User: How does a nanobody grip a site that combines a strand with a helix carrying both acidic and basic side chains? The target is an anti-sigma factor antagonist from Phycisphaerae.

Target sequence: MQNPAKGLRISSAVREGGPVVRVSGEVDLRTSPQMRDALLRVAGKTPKRLIVDLSDVSYMDSSGVGTLVEIKRLVERSGGRLVLVGLQPRVRSVFEVTQLDRFFDIAKDINDATHL

Starting nanobody: QVQLQESGGGSVQAGGSLRLSCVASGSISSFNAIDWYRQAPGKQRELVAGISSRGTILYGDFVKGRFTISRDNAKNTVYLQMDSLKPEDTAVYYCAAEKRLRGGIVVRYWGHGTQVTVSS

Computed backbone of the complex, before any changes:
Amino acid sequence: MQNPAKGLRISSAVREGGPVVRVSGEVDLRTSPQMRDALLRVAGKTPKRLIVDLSDVSYMDSSGVGTLVEIKRLVERSGGRLVLVGLQPRVRSVFEVTQLDRFFDIAKDINDATHL
Amino acid sequence: QVQLQESGGGSVQAGGSLRLSCVASGSISSFNAIDWYRQAPGKQRELVAGISSRGTILYGDFVKGRFTISRDNAKNTVYLQMDSLKPEDTAVYYCAAEKRLRGGIVVRYWGHGTQVTVSS
């Protein structure tokens, strides 16, 4: 209806390794624009490293993965690096089946991501 | 010329609530986003909450559901409802307007700040 109950919760903090954006919820065609908008705001500041924490993302489809591809290209165009952390098994399988796990820098957690 | 004016700050006991307001001199829809930042003495300024022109909301990690940002375009005002306040929330709170320029350059305009003090 007019007030959907589902959406993403998105938070951020600047850590020693750069900005960390945490996304919580399910990323699909309906919600991926929220993730895109938030990540564009952070990427637009041209960080040398942008960490996207997906540990609270229980589901992601191709619209979410496509958004992350777009953000990676933007960050790299500015000389930065995009690092994904905390992929849950179901979400990680989507990356592995499409072989996009080789395209992304993926770390276990934020601490590991800050050393890439 | 961008002018931002914060109001609603003050002193409150831990567990209390405050509502901050930020009034802009122009249309707030002309900015990419309007944000609240805070800065405690000796600390770096940090994002509290932001709301984009498309309505996407972003919170600082420390907020953990205690604060709610909203906007009223007709009044050119962005609000920050702060509930369950803690002494750690004591800081000067700043309204900031973000404008995205050509080439990916981001310009930020700042208000004067309003003091929030939370006593235990």
């Amino acid at each position: 209806m007019q007030n959907p109950a589902k959406g993403l919760r998105i938070s951020s903090a600047v850590r020693e390794g750069g900005p960390v954006v945490r996304v919580s919820g399910e990323v699909d065609l309906r919600t991926s624009p929220q993730m895109r908008d938030a990540l564009l705001r952070v990427a637009g500041k041209t960080p040398k490293r942008l960490i996207v924490d997906l540990s609270d993302v229980s589901y992601m489809d191709s619209s979410g993965v496509g958004t992350l591809v777009e953000i990676k290209r933007l960050v790299e165009r500015s000389g930065g690096r995009l690092v994904l952390v905390g992929l849950q098994p179901r979400v990680r399988s989507v990356f592995e089946v499409t072989q996009l796990d080789r395209f992304f820098d993926i770390a276990k957690d934020i601490n590991d991501a800050t050393h890439l | 010329q961008v002018q931002l004016q914060e109001s609603g700050g003050g002193s409150v006991q831990a567990g209390g609530s405050l509502r901050l307001s930020c009034v802009a001199s122009g249309s707030i829809s002309s900015f990419n986003a309007i944000d609240w930042y805070r800065q405690a003495p000796g600390k770096q300024r940090e994002l509290v909450a932001g709301i984009s022109s498309r309505g996407t909301i972003l919170y600082g990690d420390f907020v953990k559901g205690r604060f709610t940002i909203s906007r009223d375009n007709a009044k050119n005002t962005v609000y920050l409802q702060m509930d369950s306040l803690k002494p750690e929330d004591t800081a000067v709170y700043y309204c900031a307007a973000e404008k995205r320029l050509r080439g990916g350059i981001v310009v930020r305009y700042w208000g004067h700040g309003t003091q929030v003090t939370v006593s235990s």

Model: It has to reconcile backbone pairing, charge and shape. All structures and binding outcomes here are predictions, with no affinity measurements behind them. Numbering is sequential along each chain.

Initially, the binder's CDR2 and neighbouring framework lie along the target's Ile10 to Ala13 strand. CDR2 also reaches Asp37 on the target's helix, while CDR1 and CDR3 meet Arg41. Each mutant is compared with the parent, the best design so far.

User: Would you expect p.Tyr59Arg to help this binder engage the target?

Model: No, it is predicted to hinder engagement. Either residue at this CDR2 position makes backbone hydrogen bonds with the target's Ile10 and Ser12, though the binder's Asp61 no longer rests against Ser12 in the mutant. Tyrosine may support the local shape better, but the contacts explain little.

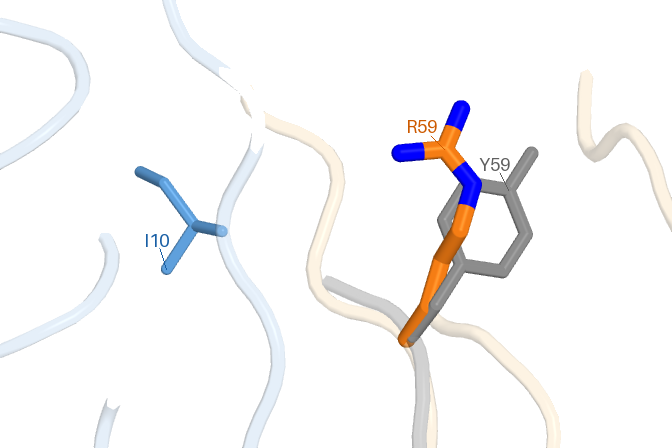
The p.Tyr59Arg site beside target Ile10, with the old side chain gray, the new one orange and target residues blue. In every panel, a dashed line is a polar contact in that particular model; the text goes by what most predictions agree on, which may be fewer bonds.

User: Is p.Ala33Ser a gain-of-affinity substitution?

Model: No, it sharply reduces predicted affinity. In the parent, Ala33 of CDR1 sits against the target's Arg41, whereas the mutant has no reliable docking arrangement. The added hydroxyl may be costly to bury where a methyl group fits.

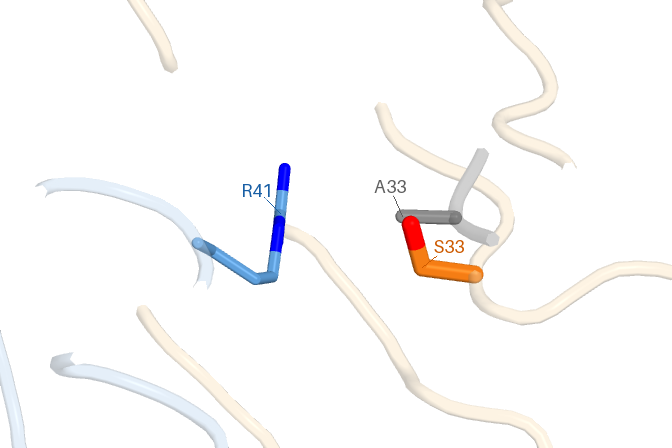
The p.Ala33Ser site with target Arg41.

User: Is the p.Asp35Gln/p.Glu98Gln/p.Arg108Tyr mutant worth pursuing for binding?

Model: No, it is predicted to bind far worse, with no dependable pose. The binder's Asp35 in CDR1 and Glu98 in CDR3 both form salt bridges with the target's Arg41, which neutral glutamines cannot do. That loss plausibly outweighs removing the binder's Arg108 from near the target's positive Arg41 and Lys45, although the mutations cannot be judged separately.

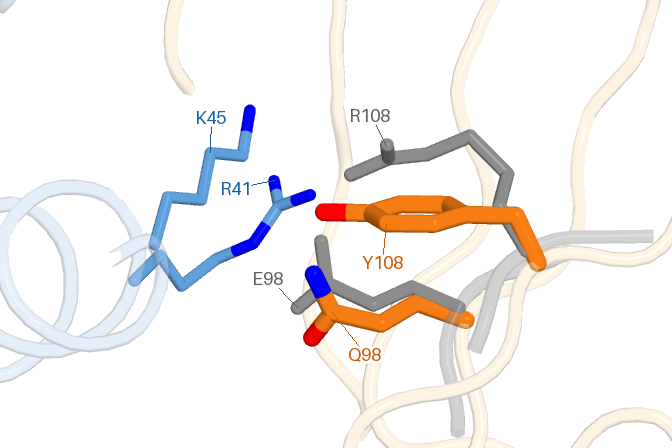
The p.Glu98Gln/p.Arg108Tyr sites, overlaid on the parent's pose, with target Arg41 and Lys45.

User: Does p.Ser52Ala reduce binding to the target?

Model: Yes, the predicted reduction is large. Ser52 in CDR2 hydrogen-bonds to the target's Asp37, while alanine keeps no consistent contact. The hydroxyl probably matters because it satisfies a carboxylate at close range.

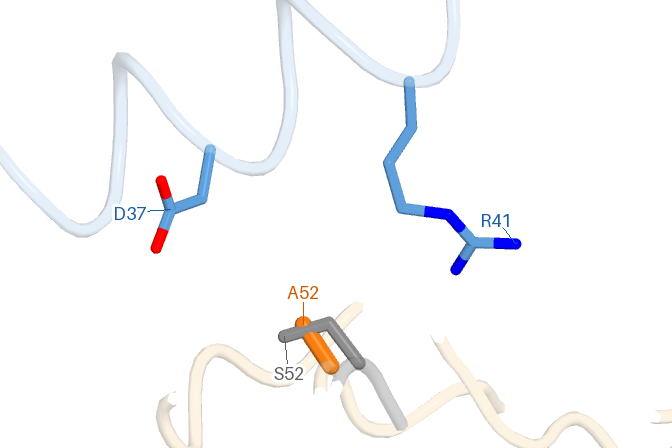
The p.Ser52Ala site with target Asp37 and Arg41.

User: Does p.Ala33Tyr help or hurt?

Model: It hurts predicted binding badly. Tyrosine still lies against the target's Arg41, but the binder's Asp61 loses its snug contact with the target's Ser12. The ring may nudge the binder out of place. Together with the serine result, this suggests that position 33 needs to be both small and nonpolar.

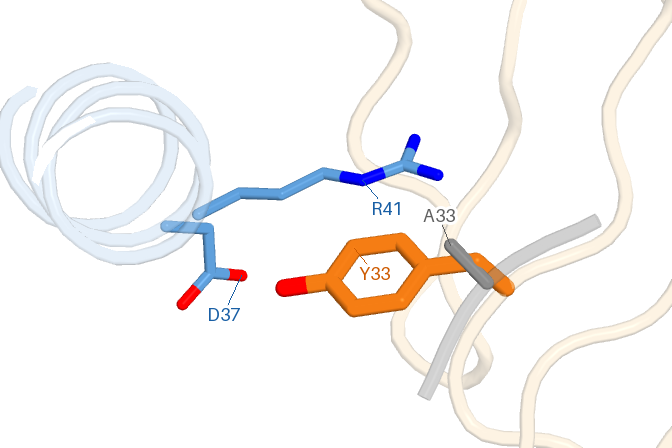
The p.Ala33Tyr site with target Asp37 and Arg41.

User: What happens to binding if we go with p.Asn32Asp?

Model: Predicted binding gets weaker. Asn32 in CDR1 only grazes the target's Arg41, and aspartate makes no lasting contact at all. Meanwhile, the binder's Arg100 comes near Arg41, which may add repulsion. An acid near a basic patch does not necessarily find a partner.

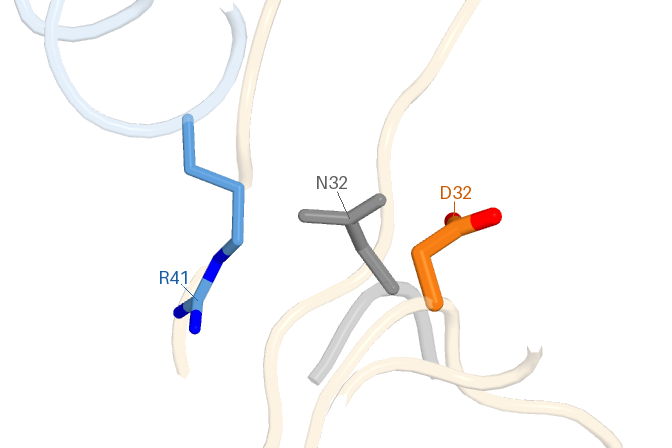
The p.Asn32Asp site with target Arg41.

User: Would you expect p.Arg108Phe to help engagement?

Model: No, it should hinder it severely, and the model finds no convincing pose. Arg108 in CDR3 sits near the target's like-charged Arg41 and Lys45, so removing its charge might seem useful. Perhaps an aromatic ring suits these polar surroundings poorly, but the contacts do not settle the cause.

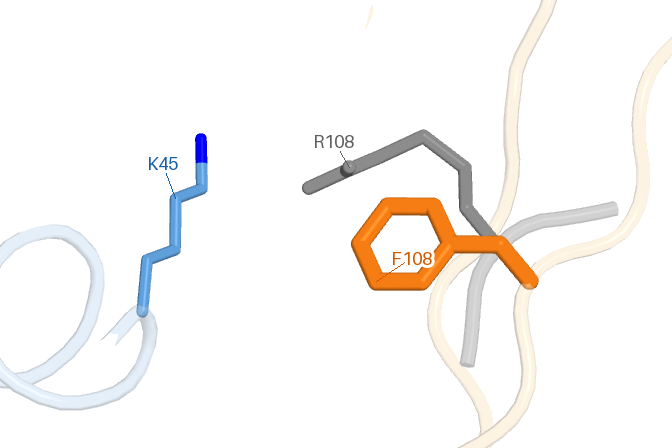
The p.Arg108Phe site, overlaid on the parent's pose, with target Lys45.

User: Is p.Arg108Asp a gain-of-affinity substitution?

Model: Yes, predicted affinity improves, and this mutant becomes the parent. Where arginine faced like charges, aspartate forms a salt bridge with the target's Lys45. The binder's Glu98 also bridges to Lys45 and settles against Arg41, and its Val106 gains a backbone hydrogen bond with the target's Gly44.

Elsewhere, the binder's Arg54 is no longer close to the target's Arg36, and Asp61 loosens against Ser12. Given the phenylalanine result, the benefit seems to come from supplying an opposite charge, beyond simply removing the positive one.

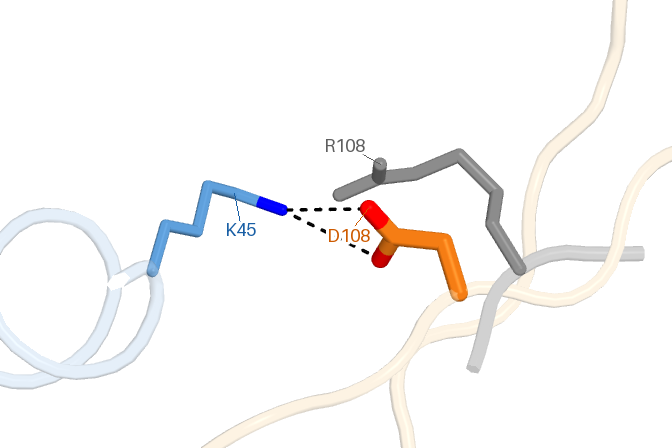
The p.Arg108Asp site with target Lys45.

User: Is p.Arg54Thr/p.Gly104Asp/p.Ile105Thr worth pursuing for binding?

Model: No, it is expected to bind worse. In CDR2, Arg54 leans against the target's Asp37, and threonine hydrogen-bonds to it instead. In CDR3, however, positions 104 and 105 lose their faint contacts around the target's Gly44. The binder's Val106 also lets go of Gly44, and Glu98 fits less closely against Arg41. Replacing a flexible glycine may reshape the loop, but no single mutation can be blamed.

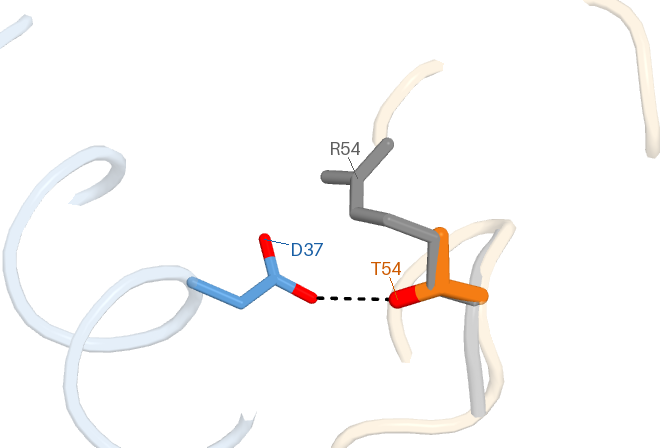
The p.Arg54Thr site with target Asp37.

User: Does p.Leu58Ile reduce binding to the target?

Model: No, it increases predicted binding and is carried into the parent. Leucine at this CDR2 position touches the target's Ile10, Ser11 and Ser12. Isoleucine keeps Ile10 and Ser11 but trades Ser12 for Ala38, spanning strand and helix. Its branching probably suits that junction and the binder's own strand. The gain comes even though the binder's Val106 loses its hold on Gly44 and Glu98 loosens against Arg41.

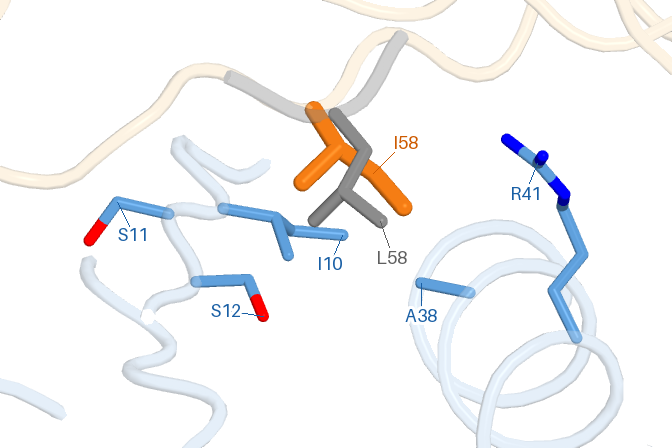
The p.Leu58Ile site with target Ile10, Ser11, Ser12, Ala38 and Arg41.

User: Does p.Phe31Leu/p.Ile57Glu/p.Val106Phe help or hurt?

Model: Neither: predicted binding is about the same, so the parent stays. The binder's Val106 only brushes the target's Gly44 and Lys45, while phenylalanine lies against both and against Arg41. Position 31 in CDR1 makes no steady contact either way, and position 57 in CDR2 just skims the target's Ile10. The added contact may be worth little, or another mutation may offset it.

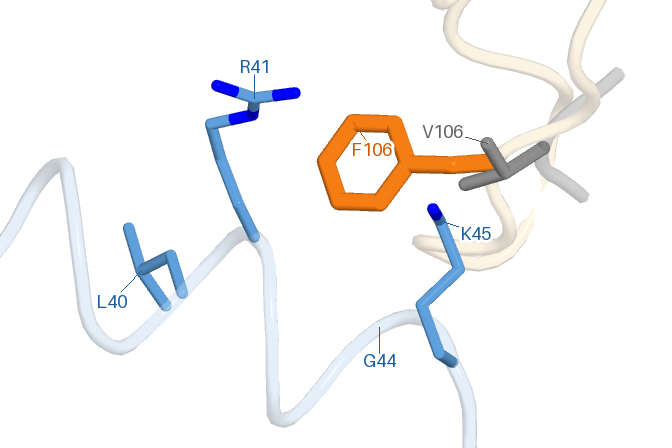
The p.Val106Phe site with target Leu40, Arg41, Gly44 and Lys45.

User: What happens to binding with p.Phe31Leu/p.Lys99Leu/p.Val106Phe?

Model: It improves in the prediction, and all three mutations join the parent. Phe106 again replaces valine's light touch by covering the target's Arg41, Gly44 and Lys45, now with a backbone hydrogen bond to Gly44. Glycine's lack of a side chain plausibly leaves room for the ring. The binder's Glu98 also nestles against Arg41 and Lys45.

Binder positions 31 and 99 have no stable target contact before or after. Compared with the previous mutant, keeping Ile57 or introducing Leu99 in CDR3 could make the difference, so Phe106 cannot take sole credit.

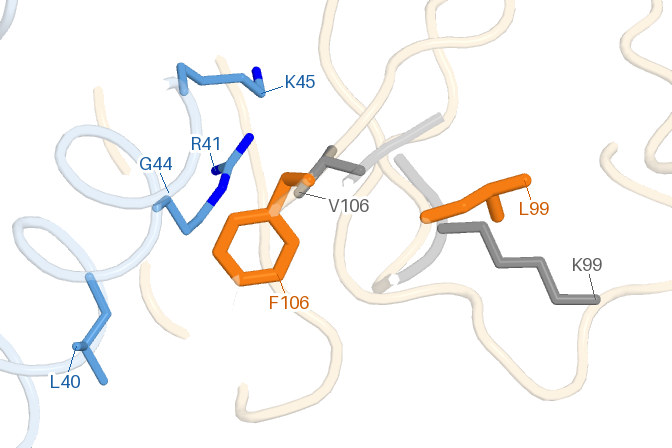
The p.Lys99Leu/p.Val106Phe sites with target Leu40, Arg41, Gly44 and Lys45.

User: Would you expect p.Ile58Trp to help this binder engage the target?

Model: No, it is predicted to hinder engagement greatly. Tryptophan keeps the target's Ala38 and reaches Ser12, Arg41 and Val42, but gives up isoleucine's contacts with Ile10 and Ser11. The binder's Glu98 also loses its close fit against Arg41. The ring is probably too bulky for the junction of strand and helix.

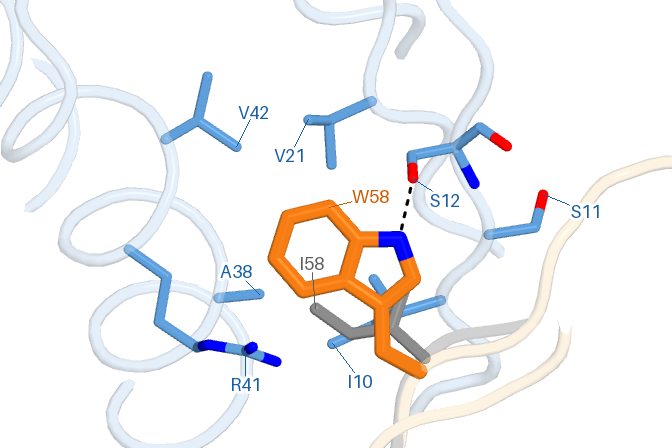
The p.Ile58Trp site with target Ile10, Ser11, Ser12, Ala38, Arg41 and Val42.

User: Is p.Asp35Glu/p.Thr56Leu/p.Ile58Leu a gain-of-affinity combination?

Model: No, predicted affinity falls steeply, and no credible pose emerges. Glutamate lengthens the binder's acid that pairs with the target's Arg41. Thr56 in CDR2 rests on the target's Gln34 and Asp37 and hydrogen-bonds to Asp37, but leucine lacks its hydroxyl. Position 58 reverts to the less favored leucine. Any of these could contribute.

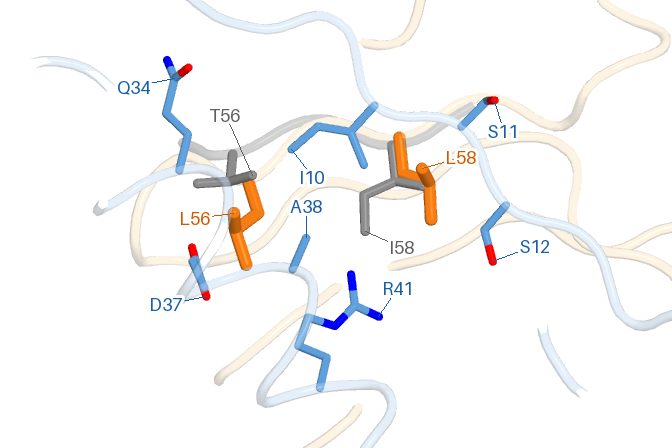
The p.Thr56Leu/p.Ile58Leu sites, overlaid on the parent's pose, with target Ile10, Ser11, Gln34, Asp37 and Ala38.

User: Is the p.Asp35Tyr mutant worth pursuing for binding?

Model: No, it is predicted to bind much worse, with its placement left uncertain. The binder trades its Asp35 salt bridge to the target's Arg41 for a large neutral ring. Since mutants carrying glutamine or glutamate here also fare badly, both charge and short reach may matter, though those carry other mutations too.

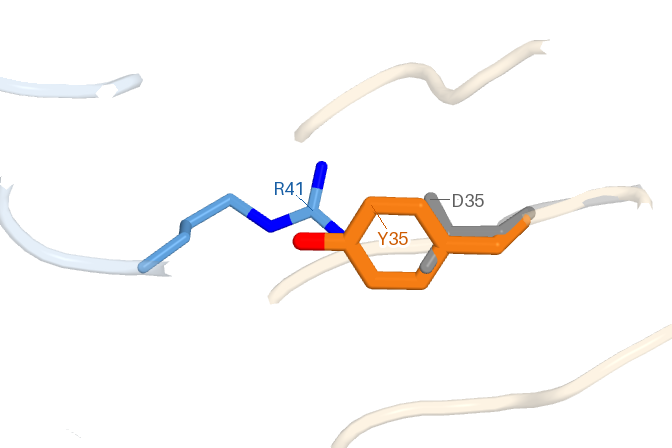
The p.Asp35Tyr site, overlaid on the parent's pose, with target Arg41.

User: Does p.Ala33Ser/p.Ile58Ala/p.Phe106Ile reduce binding?

Model: Yes, drastically in the prediction, which offers no trustworthy pose. The mutations alter the binder's contact with Arg41 at position 33, shrink the side chain spanning the target's Ile10 and Ala38, and remove the ring over Gly44. Serine at 33 is very damaging alone in the starting design, so this says little about the other two.

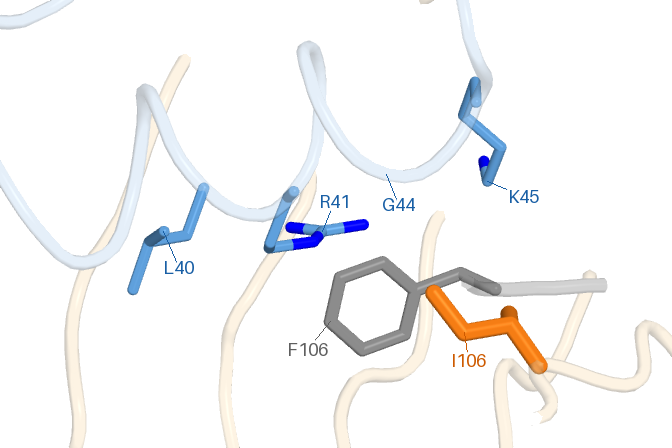
The p.Phe106Ile site, overlaid on the parent's pose, with target Leu40, Arg41, Gly44 and Lys45.

User: Does p.Ser52Arg help or hurt?

Model: It hurts predicted binding greatly, leaving no well-defined complex. Arginine could in principle pair with the target's Asp37, but it is far longer than the serine that hydrogen-bonds there and could bring positive charge near the target's Arg41. With alanine also faring badly, the position appears to need a small hydrogen-bond donor.

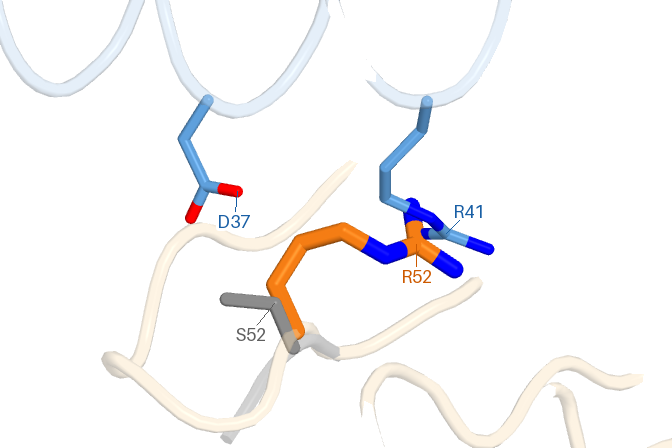
The p.Ser52Arg site, overlaid on the parent's pose, with target Asp37 and Arg41.

User: Which design comes out best overall?

Model: The one carrying p.Phe31Leu/p.Leu58Ile/p.Lys99Leu/p.Val106Phe/p.Arg108Asp. It is predicted to bind far better than the starting nanobody, with a confidently modelled interface.

Its sequence: QVQLQESGGGSVQAGGSLRLSCVASGSISSLNAIDWYRQAPGKQRELVAGISSRGTIIYGDFVKGRFTISRDNAKNTVYLQMDSLKPEDTAVYYCAAELRLRGGIFVDYWGHGTQVTVSS

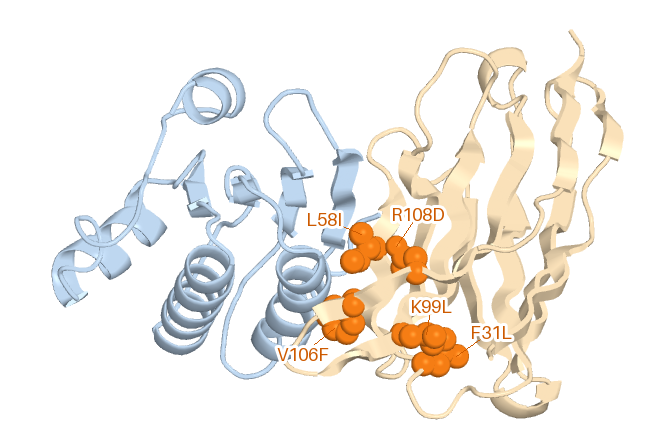
The final complex, with the target pale blue, the binder pale orange and side chains that differ from the start as orange spheres.

User: So what does this target want from a binder?

Model: The predictions favor acids facing the basic stretch of its helix: binder Asp35 and Glu98 for Arg41, and Glu98 and Asp108 for Lys45. Beside Arg41, they favor a small, nonpolar Ala33. The target's Asp37 takes hydrogen bonds from the binder's compact Ser52 and Thr56, plus a salt bridge from Arg54 in the best design.

Along the target's strand, the binder's Tyr59 and Asp61 supply backbone pairing, while the medium-sized, branched Ile58 spans across to Ala38. The binder's Phe106 covers the target's Gly44, though its benefit is seen only in combination.

The predictions argue against bulky side chains at binder positions 33, 35, 52 and 58, a hydroxyl at 33 or its loss at 52, and arginine or an aromatic ring at 108. They also discourage Asp32, Arg59 and neutralizing the acids that hold the target's Arg41.